Substitutions in a minibinder against D-mannonate oxidoreductase

The target is an NAD-binding D-mannonate oxidoreductase from Enterobacteriaceae, and the sequence used here may be just one domain of it.

Target sequence: MTTIVDSNLPVARPSWDHSRLESRIVHLGCGAFHRAHQALYTHHLLESTDSDWGICEVNLMPGNDRVLIENLKKQQLLYTVAEKGAESTELKIIGSMKEALHPEIDGCEGILNAMARPQTAIVSLTVTEKGYCADAASGQLDLNNPLIKHDLENPTAPKSAIGYIVEALRLRREKRAESVYGDVLR

Starting minibinder, 69 residues: MIREPLGDRTVELPDPPPGRDHLAVVSDSPAAIRILERAVADIPDVPVVRDGDNVALVDADDPDAFLRR

The two are predicted to dock like this:
């Protein structure tokens, strides 16, 4: 959330409401960088096209990451940016978010369902090396990372970003096989 | 069409039709994409298509349709 001095400045509002949006993107790691770049870019596409692309925001870690999701839900998934020009500052309310999820609020299943839905076209990540659980020395998955160990023992109830993606892919594959191959088999 | 910022460039991705089994996984970290490739290697028929410093992961019959040559 951007900190703004007392807002006598004009505020640009979205011309749409959330009913126009479909959660086409599930984003892992909704921080300031994502809100300043990808979510802002998606908002601009909604302004200039007839796109219905919205974002399902996901944070996985406790603490401030959870609080951010709670705040987005309270704000009806709207947030404000201040765009600094050479001569002025413009306030914009950003309306590209359709959902905001956290496992402690919405359950692991809520996040997996969002990622496995057919309308989800993109899963995007802005996470650090620690967040995708890489071993710094090898550049490979750190199998000693506690989140990875948990996910290997509990693949259908993941905690890591990679674990969520892997299980979501399995769910999408499973649903496709049930609807296509199950009907084809006698 | 969505353009995603990935490091110092953007990737243009077409709007998918509803109900298709295309899924793109996008990150500004090439290491995250390589780790994902390794993690999905044991899942049958999960094709991985890459475009430069980003990876599009498509779990549908026609992975090339997403990137269109």
């Amino acid at each position: 959330m951007t900190t703004i001095v007392d807002s006598n400045l004009p505020v640009a509002r979205p011309s749409w409401d959330h009913s126009r949006l479909e959660s086409r993107i599930v984003h892992l790691g909704c921080g300031a960088f994502h809100r300043a770049h990808q979510a802002l870019y998606t908002h601009h596409l909604l302004e200039s096209t007839d796109s219905d692309w919205g974002i399902c925001e996901v944070n996985l870690m406790p603490g401030n990451d959870r609080v951010l999701i709670e705040n987005l839900k309270k704000q009806q998934l709207l947030y404000t940016v201040a765009e600094k020009g050479a001569e002025s500052t413009e306030l914009k309310i950003i309306g590209s978010m359709k959902e905001a999820l956290h496992p402690e609020i919405d359950g692991c299943e809520g996040i997996l369902n969002a990622m496995a839905r057919p309308q989800t076209a993109i899963v995007s990540l802005t996470v650090t090396e620690k967040g995708y659980c890489a071993d710094a020395a090898s550049g490979q998955l750190d199998l000693n990372n506690p989140l990875i160990k948990h996910d290997l023992e509990n693949p259908t109830a993941p905690k890591s970003a990679i674990g969520y993606i892997v299980e979501a892919l399995r769910l999408r594959r499973e649903k496709r096989a049930e609807s296509v191959y199950g009907d084809v088999l006698r | 069409m969505i353009r995603e910022p990935l490091g110092d460039r953007t990737v243009e991705l077409p709007d998918p039709p509803p109900g298709r089994d295309h899924l793109a996984v996008v990150s500004d970290s090439p290491a995250a994409i390589r780790i994902l490739e390794r993690a999905v290697a044991d899942i049958p028929d999960v094709p991985v298509v890459r475009d430069g410093d980003n990876v599009a992961l498509v779990d549908a019959d026609d992975p090339d349709a997403f990137l269109r040559r």

The site on the target centers on a strand running from I122 to L125. It also takes in a patch formed by I25, F33, Q38, Y41 and W53, the surface around Y132 and L141, and a helical stretch from I162 to R176. The binder's third strand pairs with the target strand through its backbone, its first strand lies against target Q38 and W53, and its first helix covers target Y132.

All structures and binding effects described here are model predictions, and none is an experimental finding. Each step makes a substitution in the baseline, meaning the best binder so far.

Step 1 is D21->N, in a binder loop where the aspartate rests against target R176. The model suggests that this leaves affinity about where it was. The variant cannot be placed reliably on the target, so there are no new contacts to interpret. The starting design remains the baseline.

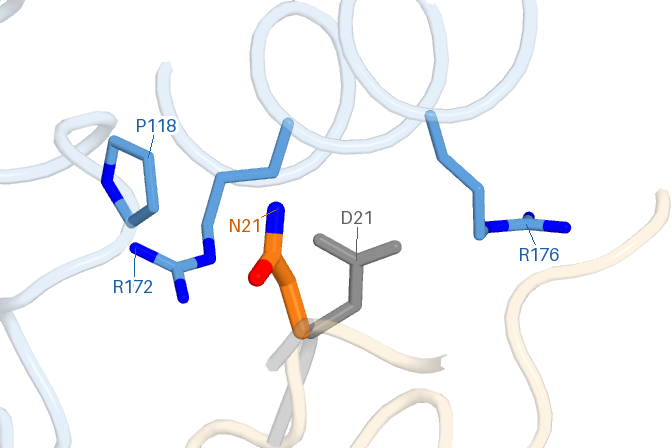
Binder D21->N, with the old side chain in gray, the new one in orange, and target P118, R172 and R176 in blue. Only one of the repeated predictions is pictured each time, with dashes for its possible hydrogen bonds; a bond that most other predictions lack is treated as absent in the text.

Step 2 is V26->M, in the binder's third strand. The valine touches target I122, and its backbone hydrogen-bonds to the backbone of target V123 and L125. When methionine is introduced, the predicted complex is about as tight as before. Its geometry is uncertain, which leaves open whether the strand pairing survives. The baseline keeps valine.

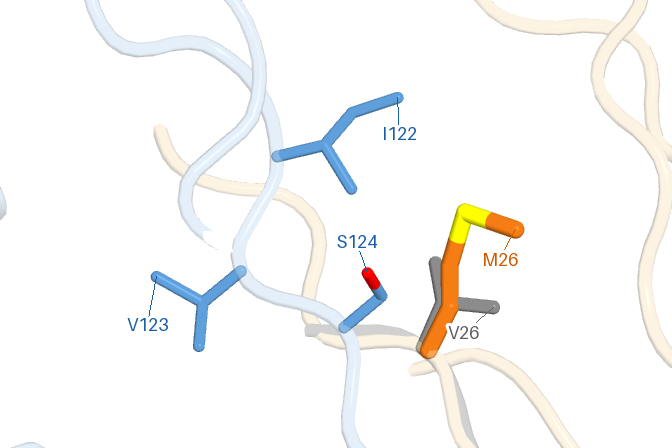
Binder V26->M beside target I122, V123 and S124.

Step 3 is A24->G, in the same strand, where the alanine pairs backbone to backbone with target A121 and V123. The change is computed to be roughly affinity-neutral. Glycine keeps the pairing, while binder P16 gains a contact with target R24 and binder P5 loses its contact with target Q38. The methyl group is probably dispensable because these hydrogen bonds need no side chain. The substitution is not kept.

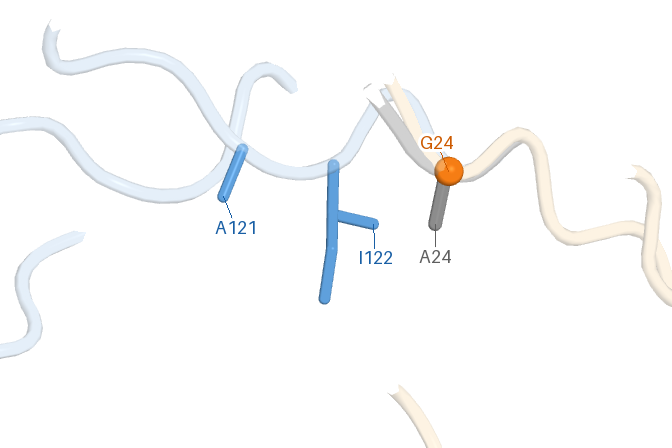
Binder A24->G with target A121 and I122.

Step 4 is I43->Y, at a binder loop residue that leans on target R170. The model suggests that affinity ends up lower than before. No trustworthy pose emerges, so it is only a guess that the larger aromatic ring fits poorly against the target helix. The baseline is unchanged.

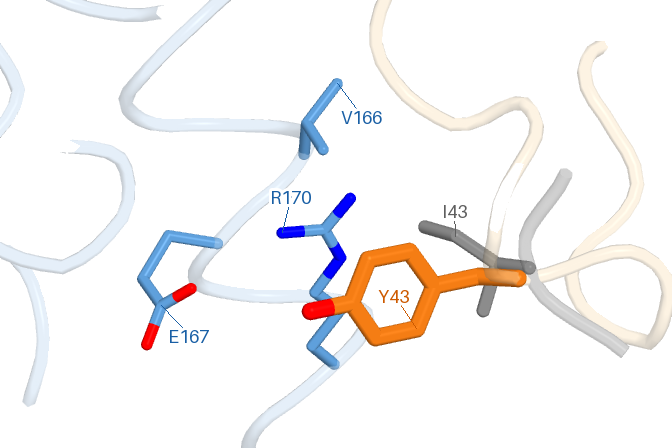
Binder I43->Y, with the variant laid onto the earlier design's pose, near target V166, E167 and R170.

Step 5 is I43->N, which puts a small amide in place of the same isoleucine against target R170. With asparagine there, the modelled complex is weaker, and again its arrangement is unresolved. Since a large aromatic and a small polar residue both fall short, a medium-sized aliphatic side chain may suit this spot. Isoleucine stays.

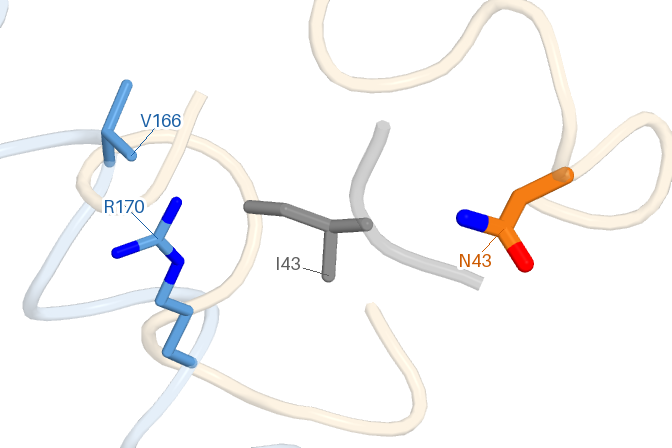
Binder I43->N, with the variant overlaid on the earlier design's pose, near target V166 and R170.

Step 6 is I35->Q, in the binder's first helix, where the isoleucine nestles among target Y132, A134, Q140, L141 and I162. The substitution is predicted to have little effect on affinity. Glutamine touches target G139 instead. Binder S29 and A31 both lose hold of target Y132, including the serine's hydrogen bond, and S29 now meets target V127. The contacts do not explain why these losses cost so little. The baseline stays as it is.

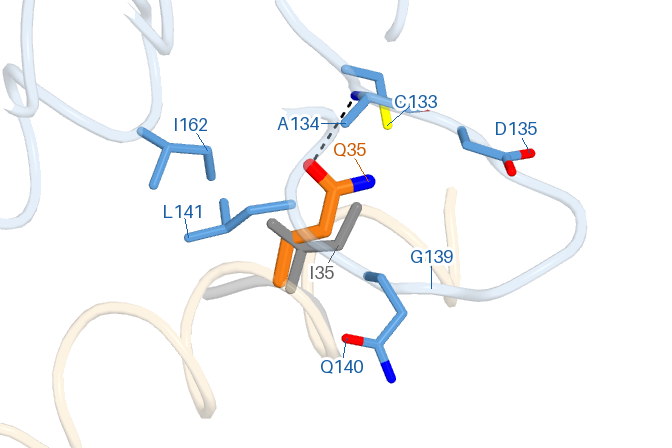
Binder I35->Q among target A134, G139, Q140, L141 and I162.

Step 7 is E4->I, in the binder's first strand. The glutamate lies against target Q38 and hydrogen-bonds to it. The model puts affinity higher than before. Isoleucine gives up the hydrogen bond but still touches Q38 and also reaches target I122. Farther away, the backbones of binder D21 and D45 gain hydrogen bonds to target R176 and R173 respectively, and binder D61 loses its salt bridge with target R176. Covering the nonpolar I122 is plausibly worth more than the polar interaction it replaces. E4->I enters the baseline.

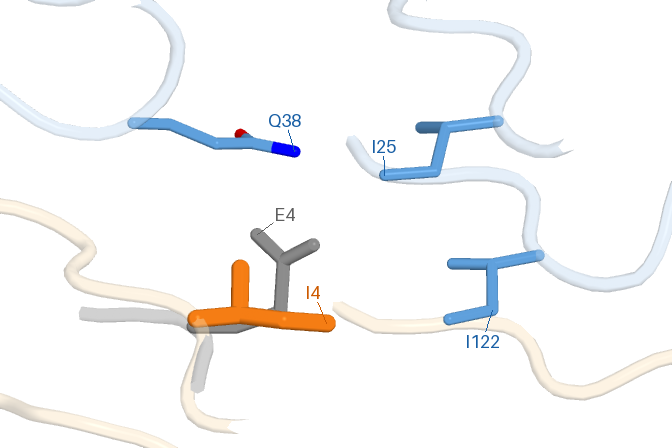
Binder E4->I with target I25, Q38 and I122.

Step 8 is D21->N, now on the baseline carrying I4, where the aspartate's backbone hydrogen-bonds to target R176. When asparagine is introduced, the predicted complex is far tighter. N21 rests against R176 without that hydrogen bond, and binder L23 loses contact with target L169. These changes do not account for so large a gain. The same substitution made little difference in step 1, so its effect appears to depend on the rest of the binder. D21->N is carried forward with E4->I.

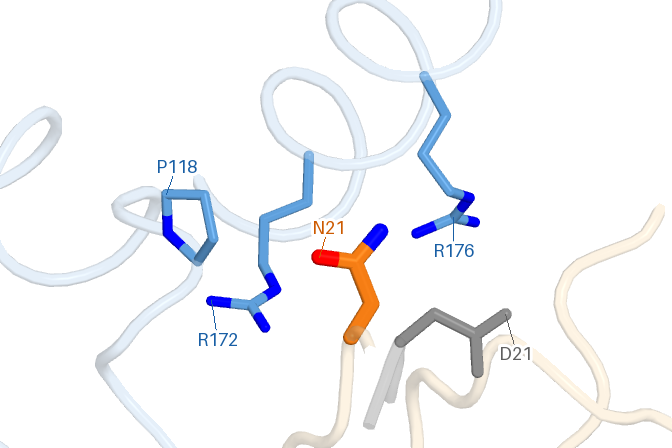
Binder D21->N near target P118, R172 and R176.

Step 9 is I4->F, replacing the isoleucine that touches target Q38 and I122. This is computed to be an affinity-reducing change. Phenylalanine keeps Q38 and reaches target I25 and S124, but no longer contacts I122. The flat ring may match this surface less well than a compact branched side chain does, despite its longer reach. The baseline keeps I4.

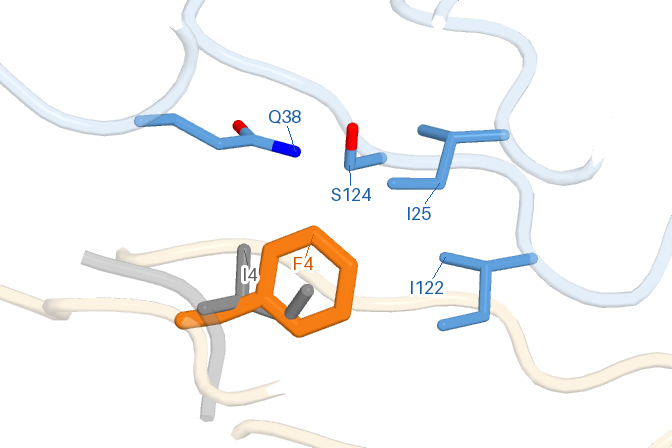
Binder I4->F among target I25, Q38, I122 and S124.

Step 10 is S27->W, at the end of the binder's third strand, where the serine touches target L125. The model suggests that this leaves affinity far lower. Tryptophan retains L125 and adds target Y132, I162 and I165. The binder's first helix already covers those residues, so the indole probably competes for occupied space. Serine stays in the baseline.

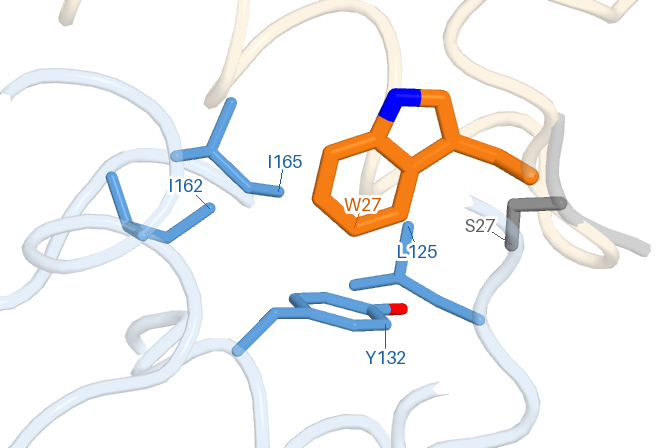
Binder S27->W with target L125, Y132, I162 and I165.

Step 11 is A24->V, at the alanine whose backbone pairs with target A121 and V123. With valine in place, the modelled complex is tighter. The pairing is the same and no new contact appears, so the contacts offer no explanation. One possibility is that valine, which favors strand conformations, steadies the pairing strand. That is tentative, since glycine favors strands less and carried no clear penalty on the starting design. A24->V joins the baseline.

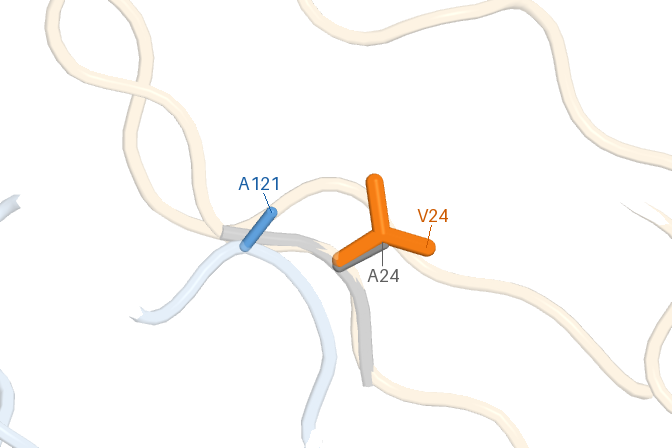
Binder A24->V next to target A121.

Step 12 is L6->W, in the binder's first strand, where the leucine only grazes target F33, Q38 and T126. The substitution is predicted to reduce affinity sharply. Tryptophan settles against target S124 and T126, and binder R38 gains a hydrogen bond to target Q140. A bulky ring so near the paired strands may strain their fit, although the contacts alone do not show this. Leucine is retained.

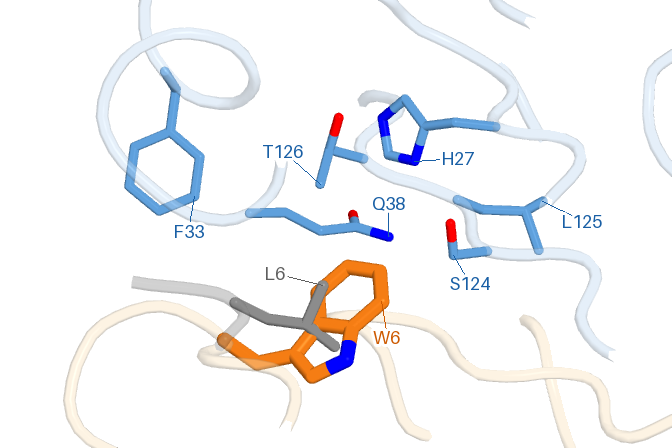
Binder L6->W near target F33, Q38, S124 and T126.

Step 13 is I2->Q, at the first-strand isoleucine that lies on target W53. The model puts affinity far below that of the baseline. Glutamine still touches W53, so the likely difference is the quality of the contact: an amide is costly to take out of water and makes a poorer hydrophobic partner for the indole. The baseline keeps I2.

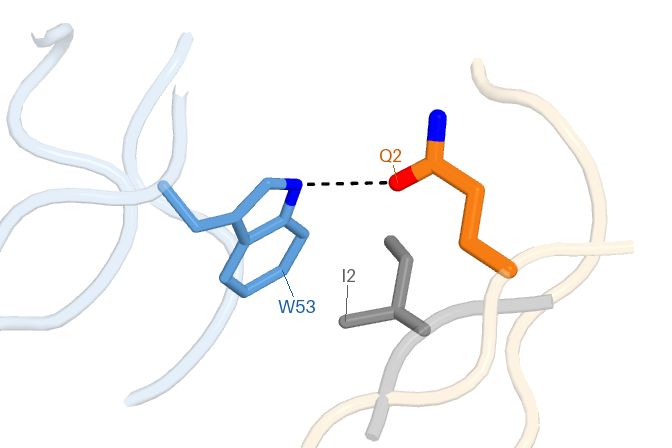
Binder I2->Q beside target W53, with the old binder laid onto the new pose.

Step 14 is S27->W, this time on the baseline that includes V24, with the serine still touching target L125. When tryptophan is introduced, the predicted complex is much weaker. The ring contacts target L125 and Y132, while binder A31 and I35 lose their contacts with Y132 and binder S29 loses its hydrogen bond to it. Binder D28 hydrogen-bonds to that tyrosine instead, and binder P5 meets target H37. As in step 10, the indole seems to intrude where the binder's helix sits. The substitution is dropped.

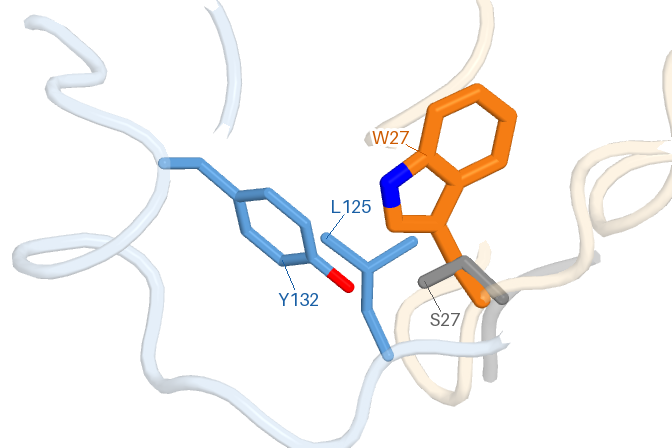
Binder S27->W with target L125 and Y132.

Step 15 is D28->L, in the loop after the binder's third strand, where the aspartate sits against target T126. The computed effect is a large loss of affinity. Leucine contacts target F33 in place of T126. Binder I4 loses target Q38, and binder L23 trades target T120 and A121 for L169, which suggests that the binder shifts along the interface. Aspartate stays.

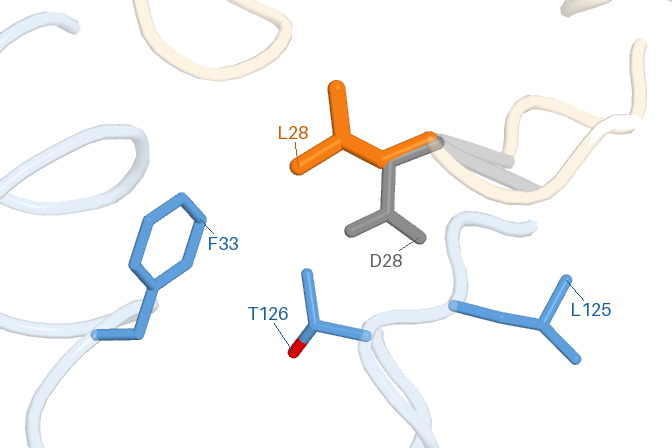
Binder D28->L near target F33, L125 and T126.

Step 16 is D28->I, replacing the same aspartate beside target T126. The model suggests that affinity is left far lower than before. Isoleucine touches target F33 and T126 and forms a backbone hydrogen bond with target L125, while binder V25 loses target I165. Both hydrophobic replacements reach F33 and both fare badly, so the aspartate may matter for its polarity or for the loop shape it supports. The baseline is unchanged.

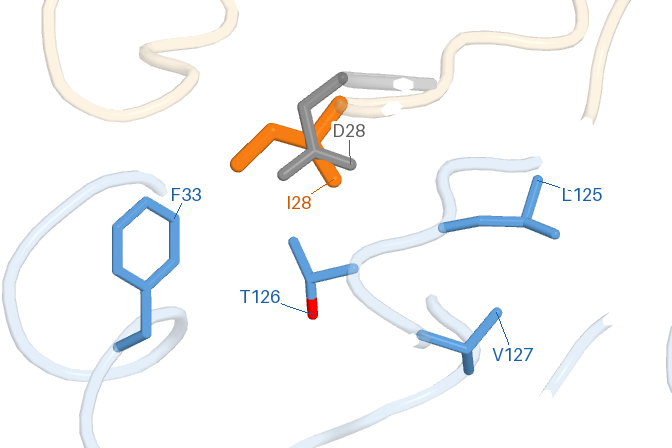
Binder D28->I with target F33, L125, T126 and V127.

Step 17 is I4->S, shortening the side chain that touches target Q38 and I122. With serine there, the modelled complex is much weaker. S4 makes no lasting contact with the target, and binder P16 comes away from target W53 and A121, although the salt bridge between binder D61 and target R176 returns. Of the residues tried at position 4, only isoleucine contacts I122, which supports the idea that this nonpolar fit matters. Isoleucine is kept.

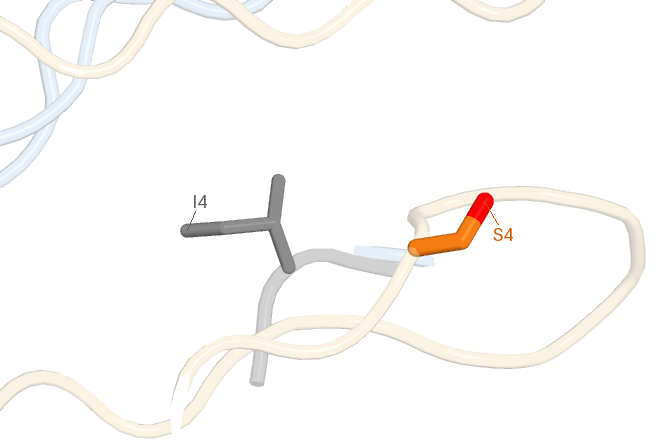
Binder I4->S, with the old binder laid onto the new pose and no target residue close enough to be drawn.

The best design overall is the baseline reached in step 11. It carries E4->I, D21->N and A24->V, and is predicted to bind far better than the starting design, with a confidently modelled interface.

Final sequence: MIRIPLGDRTVELPDPPPGRNHLVVVSDSPAAIRILERAVADIPDVPVVRDGDNVALVDADDPDAFLRR

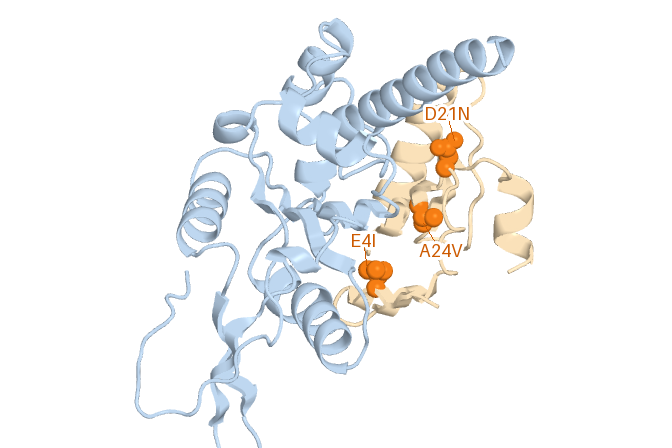
The whole final complex, with the target in pale blue, the binder in pale orange, and the side chains changed by E4->I, D21->N and A24->V as orange spheres.

For this target, the predictions favor a binder built around strand pairing, with the backbones of binder positions 24 and 26 bonded to target A121, V123 and L125, and binder L23 lying across the start of that segment. Valine is preferred to alanine at position 24. Beside the pairing, the predictions favor branched aliphatic side chains: binder I2 on target W53, and binder I4 against target Q38 and I122. Isoleucine is also preferred to tyrosine or asparagine at binder position 43. Asparagine at binder position 21, next to target R176, is strongly favored, though that gain appears only once I4 is present.

In the final model, binder S29, A31, A32 and I35 gather around target Y132, although position 35 tolerates glutamine in the starting design. Binder D59 forms salt bridges with target R172 and R176, but no step tests their value.

The predictions favor keeping a small residue at binder position 27 and aspartate at 28. They argue against tryptophan at 6 or 27, leucine or isoleucine at 28, polar residues at 2 or 4, and phenylalanine at 4. Several of these variants reach new target residues and still lose predicted affinity, so a side chain's fit to the available space appears to matter more than how much of the target it touches.